Student: The target is a fibronectin type III domain-containing protein from Bacillus: MVHPAHLLPSAPQNLAYTATVDSVTVTWDPVDGATSYNVYRGVDKVFSETVTTPTYTATGLSADTQLTINVTAVNAAGESPMSEIVTRTAAS

The starting nanobody, numbered sequentially, is: DVQLQASGGGSVQAGGSLRLSCVASQNISDLALMGWYRQVPGSQRERVALIIKDGISVAGSVEGRFTISRDNAKNSIYLQMNNLKPEDSAVYYCRAIGSRAYWGQGTQVTVSS

A model of the two together, with the target as the first chain:
């Protein structure tokens, strides 16, 4: 049984991004109690990476290309719901 | 912990300019985000301009009029606000994200017509 002090984390909030012609960098507000974050890419929400800071960079992208990114917060009790941001690389 | 000190607010007529400054208590090159938000009474704080890594994001409503910049040597960011409009009147807050999210104290900007 999960102790009340070990509730699941809240979903990350205030997602924002910047882009180049071949990359996007996303940031979000740190989630209280989170030890890490999971990042999922694309409309199929495929796992990409676990990060310990509230930022993620996708590189090697084509110009003017959409990439959907979902982020969860993780603590000892488990993983939060996803928070989604739709990004687009800059045009050439 | 990071302390943020914002300054540069004031009153100006429409069409005028102001420059906001925010000084951080530690190296800003280690932060995931620094930037500016604003709030009018009764509304949520809204994004104005952000620096994320080496990229810049500017809200559509101020694009072309506001410019965010960074001076790592002074641990500071700035918001140059040109061609100000009455709808830009708000309390402006500096924000940083590192191991935690931090807010500076607000600085009032008032634009009269």
């Amino acid at each position: 049984m999960v102790h009340p002090a070990h509730l699941l984390p809240s979903a990350p909030q205030n997602l924002a991004y910047t882009a180049t012609v071949d990359s996007v960098t996303v940031t979000w507000d740190p989630v209280d109690g989170a030890t890490s974050y999971n990042v999922y890419r694309g409309v199929d929400k495929v796992f990409s990476e676990t990060v310990t800071t509230p930022t993620y960079t996708a590189t090697g992208l084509s110009a003017d290309t959409q990439l959907t990114i979902n982020v969860t917060a993780v603590n000892a009790a488990g993983e939060s719901p996803m928070s989604e941001i739709v990004t687009r690389t800059a045009a050439s | 912990d990071v302390q943020l000190q914002a300054s540069g607010g004031g009153s100006v007529q429409a069409g005028g300019s102001l420059r906001l400054s925010c000084v951080a208590s530690q190296n800003i090159s280690d932060l995931a985000l620094m930037g500016w938000y604003r709030q009018v009474p009764g509304s949520q704080r809204e994004r104005v301009a952000l620096i994320i890594k080496d990229g810049i994001s500017v809200a559509g409503s101020v694009e072309g009029r506001f410019t965010i910049s960074r001076d790592n040597a002074k641990n500071s960011i700035y918001l140059q606000m040109n061609n100000l409009k009455p709808e830009d009147s708000a309390v402006y807050y500096c924000r940083a994200i590192g191991s935690r999210a931090y807010w500076g104290q607000g600085t009032q900007v008032t634009v009269s017509s």

Tutor: All structures and binding outcomes here are computed, not measured.

Student: The first candidate mutates the binder's leucine 33 to histidine, lysine 53 to arginine, isoleucine 56 to valine and serine 99 to lysine. What happens?

Tutor: It is predicted to be damaging, and no reliable pose emerges. In the starting design, which remains the incumbent, Leu33 rests on target Thr27 and Lys53 on target Thr25. Disturbing these contacts may be the cost.

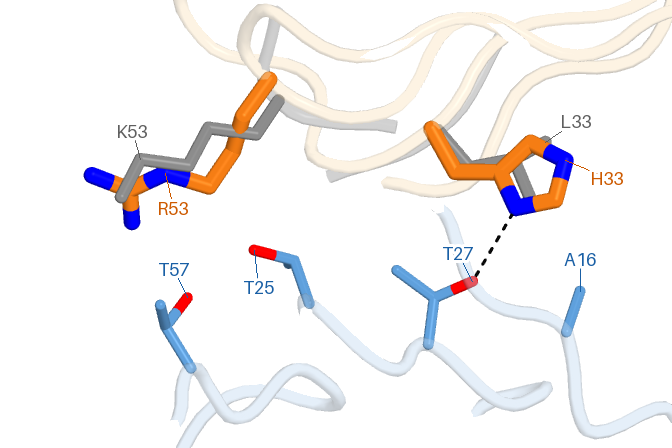
Positions 33 and 53 near target Thr25 and Thr27, with old side chains gray, new ones orange and target residues blue. Each close-up shows one of several predicted models, with close polar atoms joined by dashes; a bond that most other predictions lack is treated as absent in the text.

Student: What about lysine 53 to asparagine with alanine 101 to phenylalanine?

Tutor: The pair is predicted to be severely damaging, leaving the pose uncertain. Asparagine may fall short of target Thr25, or phenylalanine may crowd target Pro30, which alanine only grazes.

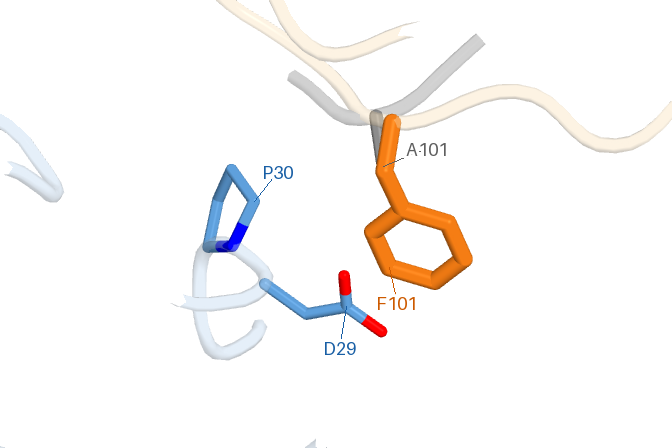
Alanine 101 to phenylalanine, beside target Asp29 and Pro30.

Student: And isoleucine 52 to valine, glycine 55 to leucine, isoleucine 97 to leucine and arginine 100 to glycine?

Tutor: These are predicted to be very damaging, with no dependable placement. Binder Ile52 lies across target Ala16, Tyr17, Thr18, Thr25 and Thr27, and makes a backbone hydrogen bond with Thr18. Valine, one carbon smaller, might underfill this patch.

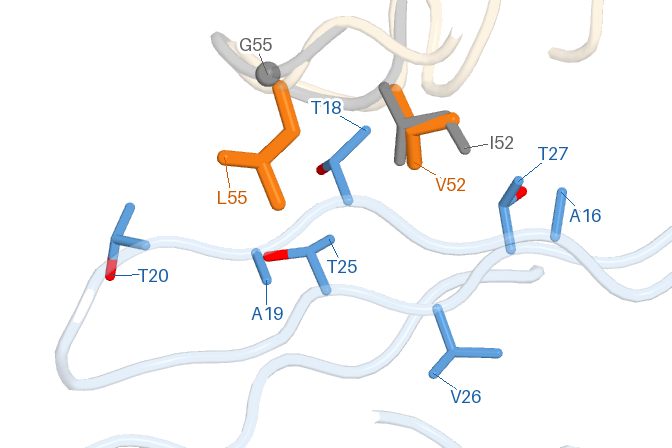
Valine 52 and leucine 55, overlaid on the earlier pose near target Thr18 and Thr25.

Student: Suppose leucine 33 to arginine accompanies isoleucine 52 to valine?

Tutor: That is also predicted to be strongly damaging, and the binding mode is unresolved. Both original residues touch target Thr27, whose small, uncharged side chain may suit arginine poorly. Either mutation could be responsible.

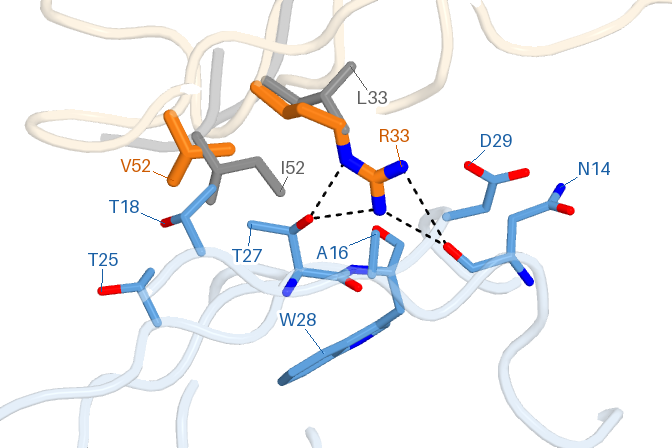
Arginine 33 and valine 52, near target Thr18, Thr27 and Asp29.

Student: How about glycine 98 to aspartate and alanine 101 to isoleucine?

Tutor: This candidate is predicted to be advantageous and becomes the incumbent. Binder Ile101 packs against target Asp29 and Pro30, whereas Asp98, like glycine, only skims Pro30 and Pro54. Hydrophobic contact with the Pro30 ring is a plausible reason, though the mutations come together.

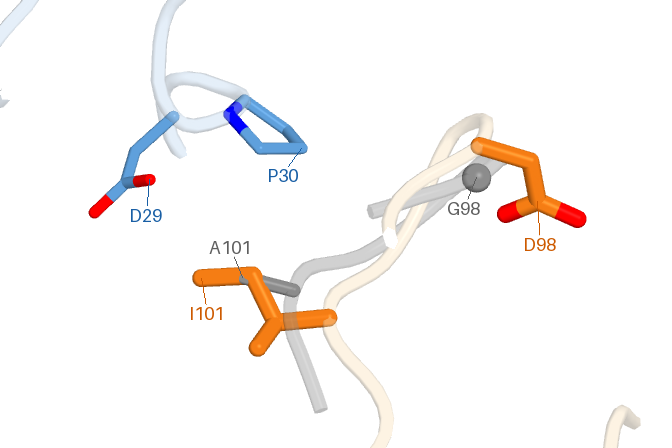
Aspartate 98 and isoleucine 101, by target Asp29 and Pro30.

Student: Next come leucine 33 to tyrosine, serine 57 to asparagine, arginine 95 to phenylalanine and serine 99 to arginine.

Tutor: The set is predicted to be heavily damaging, without a trustworthy pose. Binder Arg95 forms a salt bridge with target Asp29, which phenylalanine cannot replace. Tyrosine may also be too bulky against target Thr27.

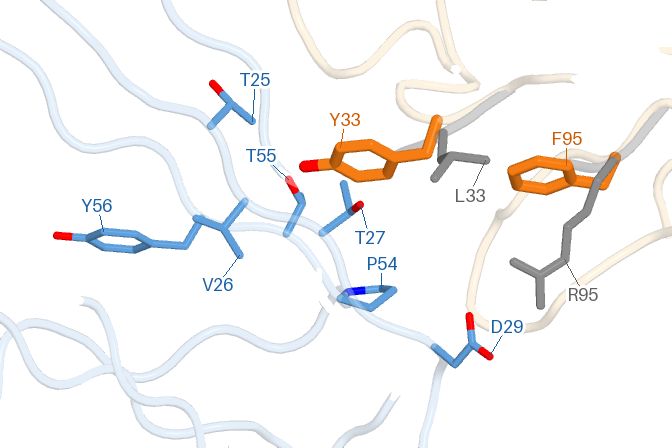
Tyrosine 33 and phenylalanine 95, superposed on the earlier pose near target Thr27 and Asp29.

Student: What of alanine 32 to leucine with serine 57 to asparagine?

Tutor: Together they are predicted to be damaging. Leu32 adds target Pro54 to alanine's Thr55 contact, and Asn57 hydrogen-bonds to the target's Tyr17 backbone. But binder Leu33 leaves Thr27, and Ile52 loses its Thr18 hydrogen bond and Thr25 packing. These losses seem to outweigh the gains.

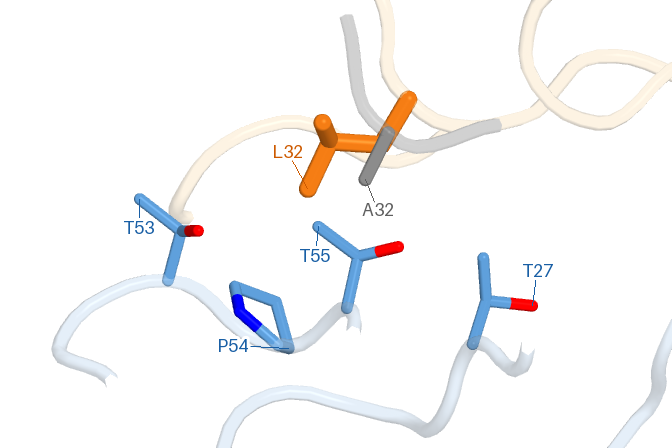
Alanine 32 to leucine, near target Pro54 and Thr55.

Student: And lysine 53 to histidine, serine 57 to arginine, isoleucine 97 to leucine and serine 99 to phenylalanine?

Tutor: They are predicted to be seriously damaging, which the contacts don't explain. His53 still meets target Thr25, and Arg57 gains packing and a hydrogen bond with target Tyr17. Leu97 touches target Pro54 as well as Pro30, while Phe99 remains peripheral.

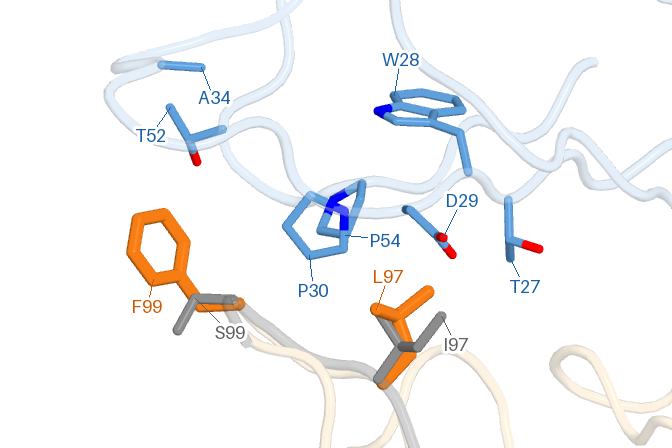
Leucine 97 and phenylalanine 99, around target Pro30, Thr52 and Pro54.

Student: Then leucine 50 to proline, aspartate 98 to serine, arginine 100 to leucine and isoleucine 101 to valine?

Tutor: This combination is predicted to be highly damaging and gives no credible pose. Of these binder residues, only Ile101 presses on the target. Leu50 hardly reaches target Ala16, but proline could distort the binder strand leading to Ile52.

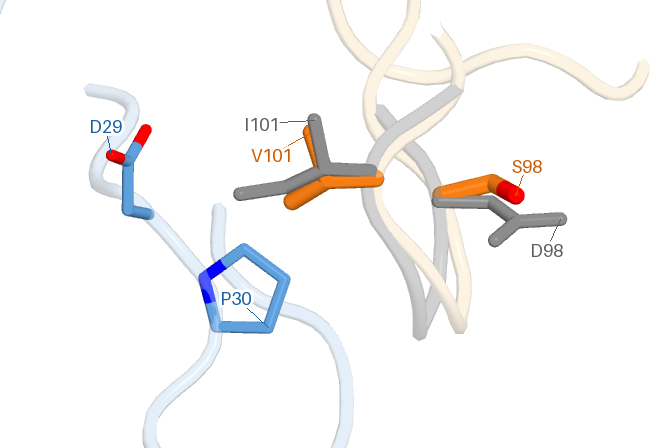
Serine 98 and valine 101, laid onto the earlier pose beside target Asp29 and Pro30.

Student: What does serine 99 to asparagine do with isoleucine 101 to valine?

Tutor: It is predicted to be tolerated, about level with the incumbent, which stays. Val101 preserves the packing on target Asp29 and Pro30, and Asn99 only brushes Pro30 and the target's Thr52 to Pro54 loop. Valine alone therefore seems unlikely to explain the previous candidate.

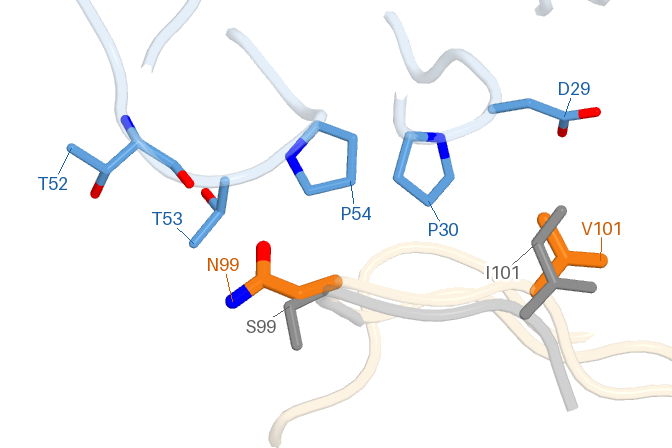
Asparagine 99 and valine 101, near target Asp29, Pro30 and Pro54.

Student: How do alanine 32 to leucine, leucine 33 to glutamine, isoleucine 97 to leucine and serine 99 to asparagine fare?

Tutor: They are predicted to be strongly advantageous, and all enter the new incumbent. Gln33 replaces packing on target Thr27 with a hydrogen bond, a natural match for threonine's hydroxyl. Leu32 covers target Pro54 and Thr55, Leu97 retains Pro30, and Asn99 stays marginal.

The binder's framework joins in too: Tyr37 and Arg47 hydrogen-bond to target Asn14, and Arg47 packs on Ala16. Since Leu32 and Leu97 also appear in damaging candidates, Gln33 is a tempting explanation, but nothing isolates it.

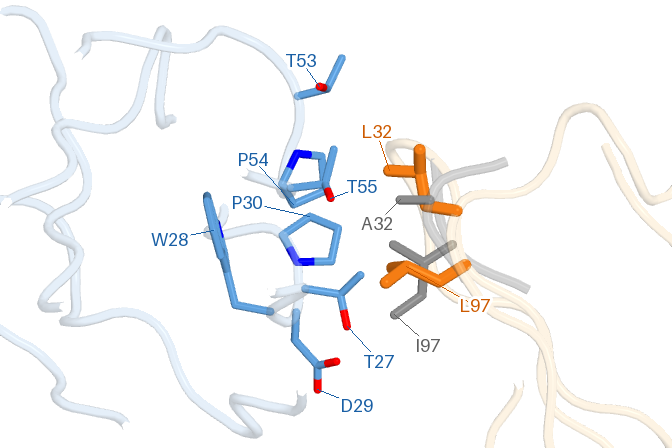
Leucines 32 and 97, facing target Pro30, Pro54 and Thr55.

Student: What about lysine 53 to asparagine and serine 57 to asparagine?

Tutor: These are predicted to be tolerated, with no real change, so the incumbent stands. Asn57 bonds to the target's Tyr17 backbone, but Asn53 largely withdraws from target Thr25, and binder Arg47 loses its bond to the Asn14 backbone. Gain and loss may cancel. This also hints that Phe101 was the second candidate's larger problem, though the background differs.

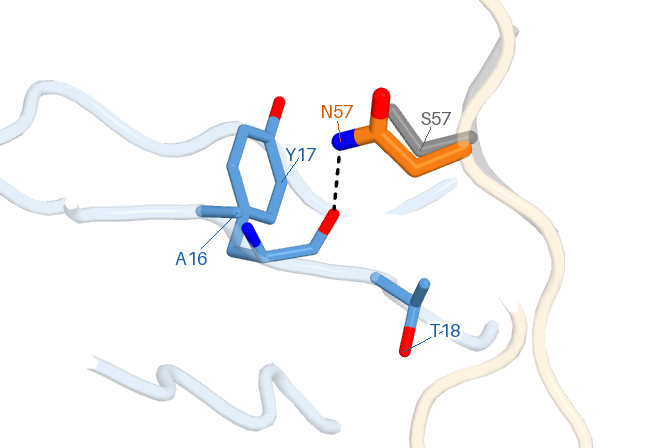
Serine 57 to asparagine, beside target Tyr17 and Thr18.

Student: Consider isoleucine 52 to valine, glycine 55 to asparagine, arginine 95 to lysine and asparagine 99 to tyrosine.

Tutor: The result is predicted to be very damaging, with no settled pose. Valine trims the binder's broadest contact, and lysine, though positive, lacks arginine's reach and forked tip for pairing with target Asp29. Either could matter.

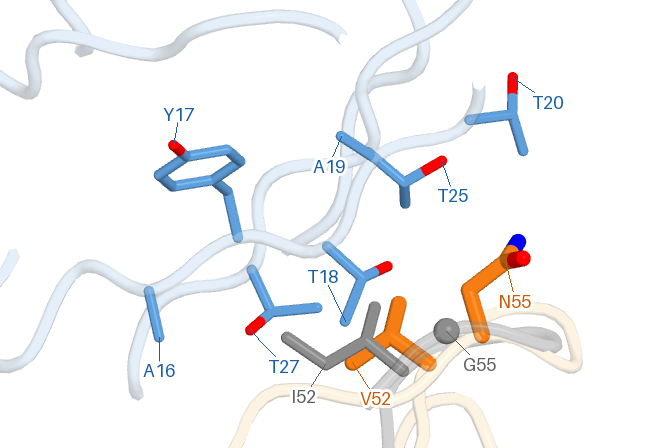
Valine 52 and asparagine 55, near target Ala16, Thr18 and Thr25.

Student: And leucine 32 to aspartate, isoleucine 56 to threonine, serine 57 to arginine and arginine 100 to isoleucine?

Tutor: This one is predicted to be severely damaging and cannot be placed reliably. Aspartate would put a charge where leucine covers target Pro54 and Thr55, probably a poor exchange. The other positions have only glancing contacts in the incumbent.

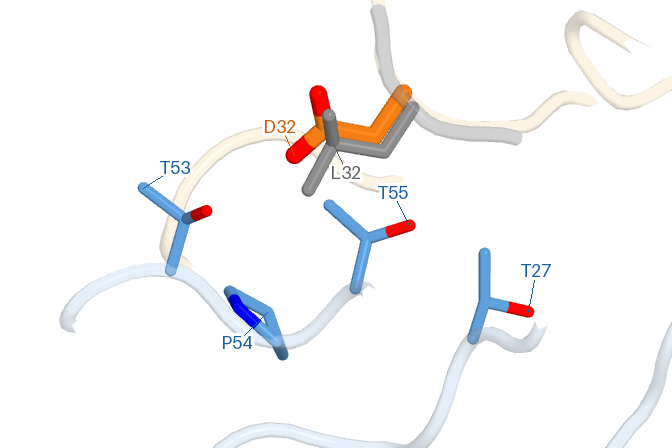
Leucine 32 to aspartate, overlaid on the earlier pose by target Pro54 and Thr55.

Student: What follows from glutamine 33 to alanine, glycine 55 to leucine, isoleucine 56 to threonine and isoleucine 101 to valine?

Tutor: The mutations are predicted to be strongly damaging. Ala33 cannot keep the hydrogen bond to target Thr27, Val101 loses target Pro30, and Thr56 stays peripheral. Binder Arg47 also gives up its bond to the Asn14 backbone, and Ile52 its Ala16 contact. New packing, by Leu55 on target Thr18 and Thr20 and by Leu97 on Thr27, apparently cannot compensate.

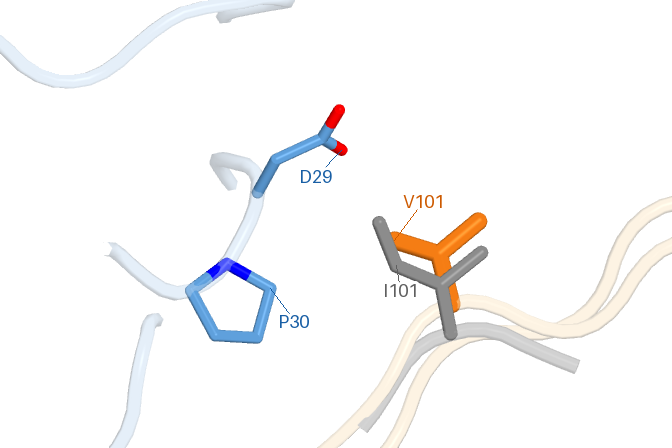
Isoleucine 101 to valine, next to target Asp29 and Pro30.

Student: How about glycine 55 to tryptophan, arginine 95 to isoleucine, leucine 97 to methionine and asparagine 99 to aspartate?

Tutor: That is predicted to be extremely damaging, and the pose is indeterminate. Isoleucine removes the salt bridge to target Asp29, a likely contributor. Tryptophan could also crowd target Thr18, and methionine may fit Pro30 less snugly than leucine.

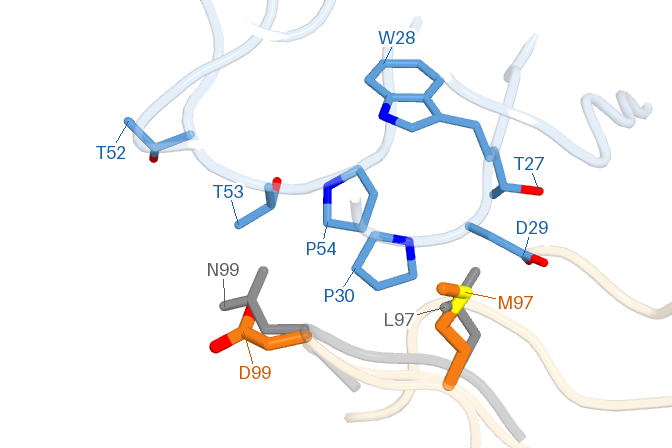
Methionine 97 and aspartate 99, superposed on the earlier pose near target Pro30 and Pro54.

Student: Which design is best overall?

Tutor: The eleventh candidate, predicted to bind far better than the start, with a confidently modelled interface. It carries Leu32, Gln33, Leu97, Asp98, Asn99 and Ile101: DVQLQASGGGSVQAGGSLRLSCVASQNISDLLQMGWYRQVPGSQRERVALIIKDGISVAGSVEGRFTISRDNAKNSIYLQMNNLKPEDSAVYYCRALDNRIYWGQGTQVTVSS

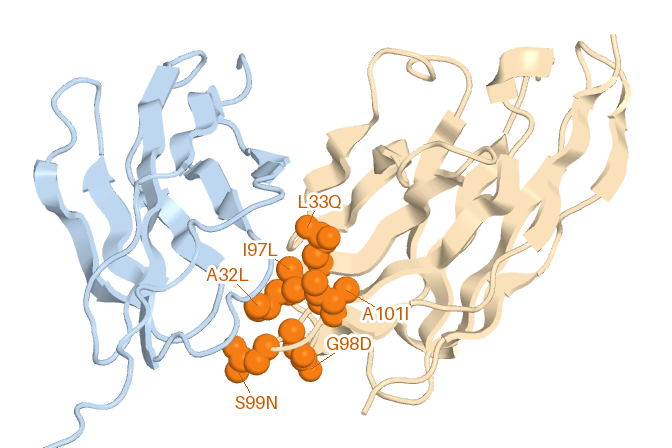
The final complex, with the target pale blue, the binder pale orange and the mutated side chains as orange spheres.

Student: So what does this target want from a binder?

Tutor: The predictions favor isoleucine at binder position 52, spanning the target strands around Thr18 and Thr25, and arginine at 95, paired with target Asp29. Every candidate replacing either loses its pose, though always alongside other mutations.

They also favor aliphatic side chains on the target's prolines: leucine at 32 for Pro54, and leucine at 97 and isoleucine at 101 for Pro30. Polar partners suit other spots, with glutamine at 33 for target Thr27 and framework Tyr37 and Arg47 for target Asn14. Binder Lys53 packs on Thr25 but appears replaceable.

They argue, tentatively, against charge at 32, arginine, aromatics or alanine at 33, phenylalanine at 101, and extra peripheral contacts that come at the expense of the central ones.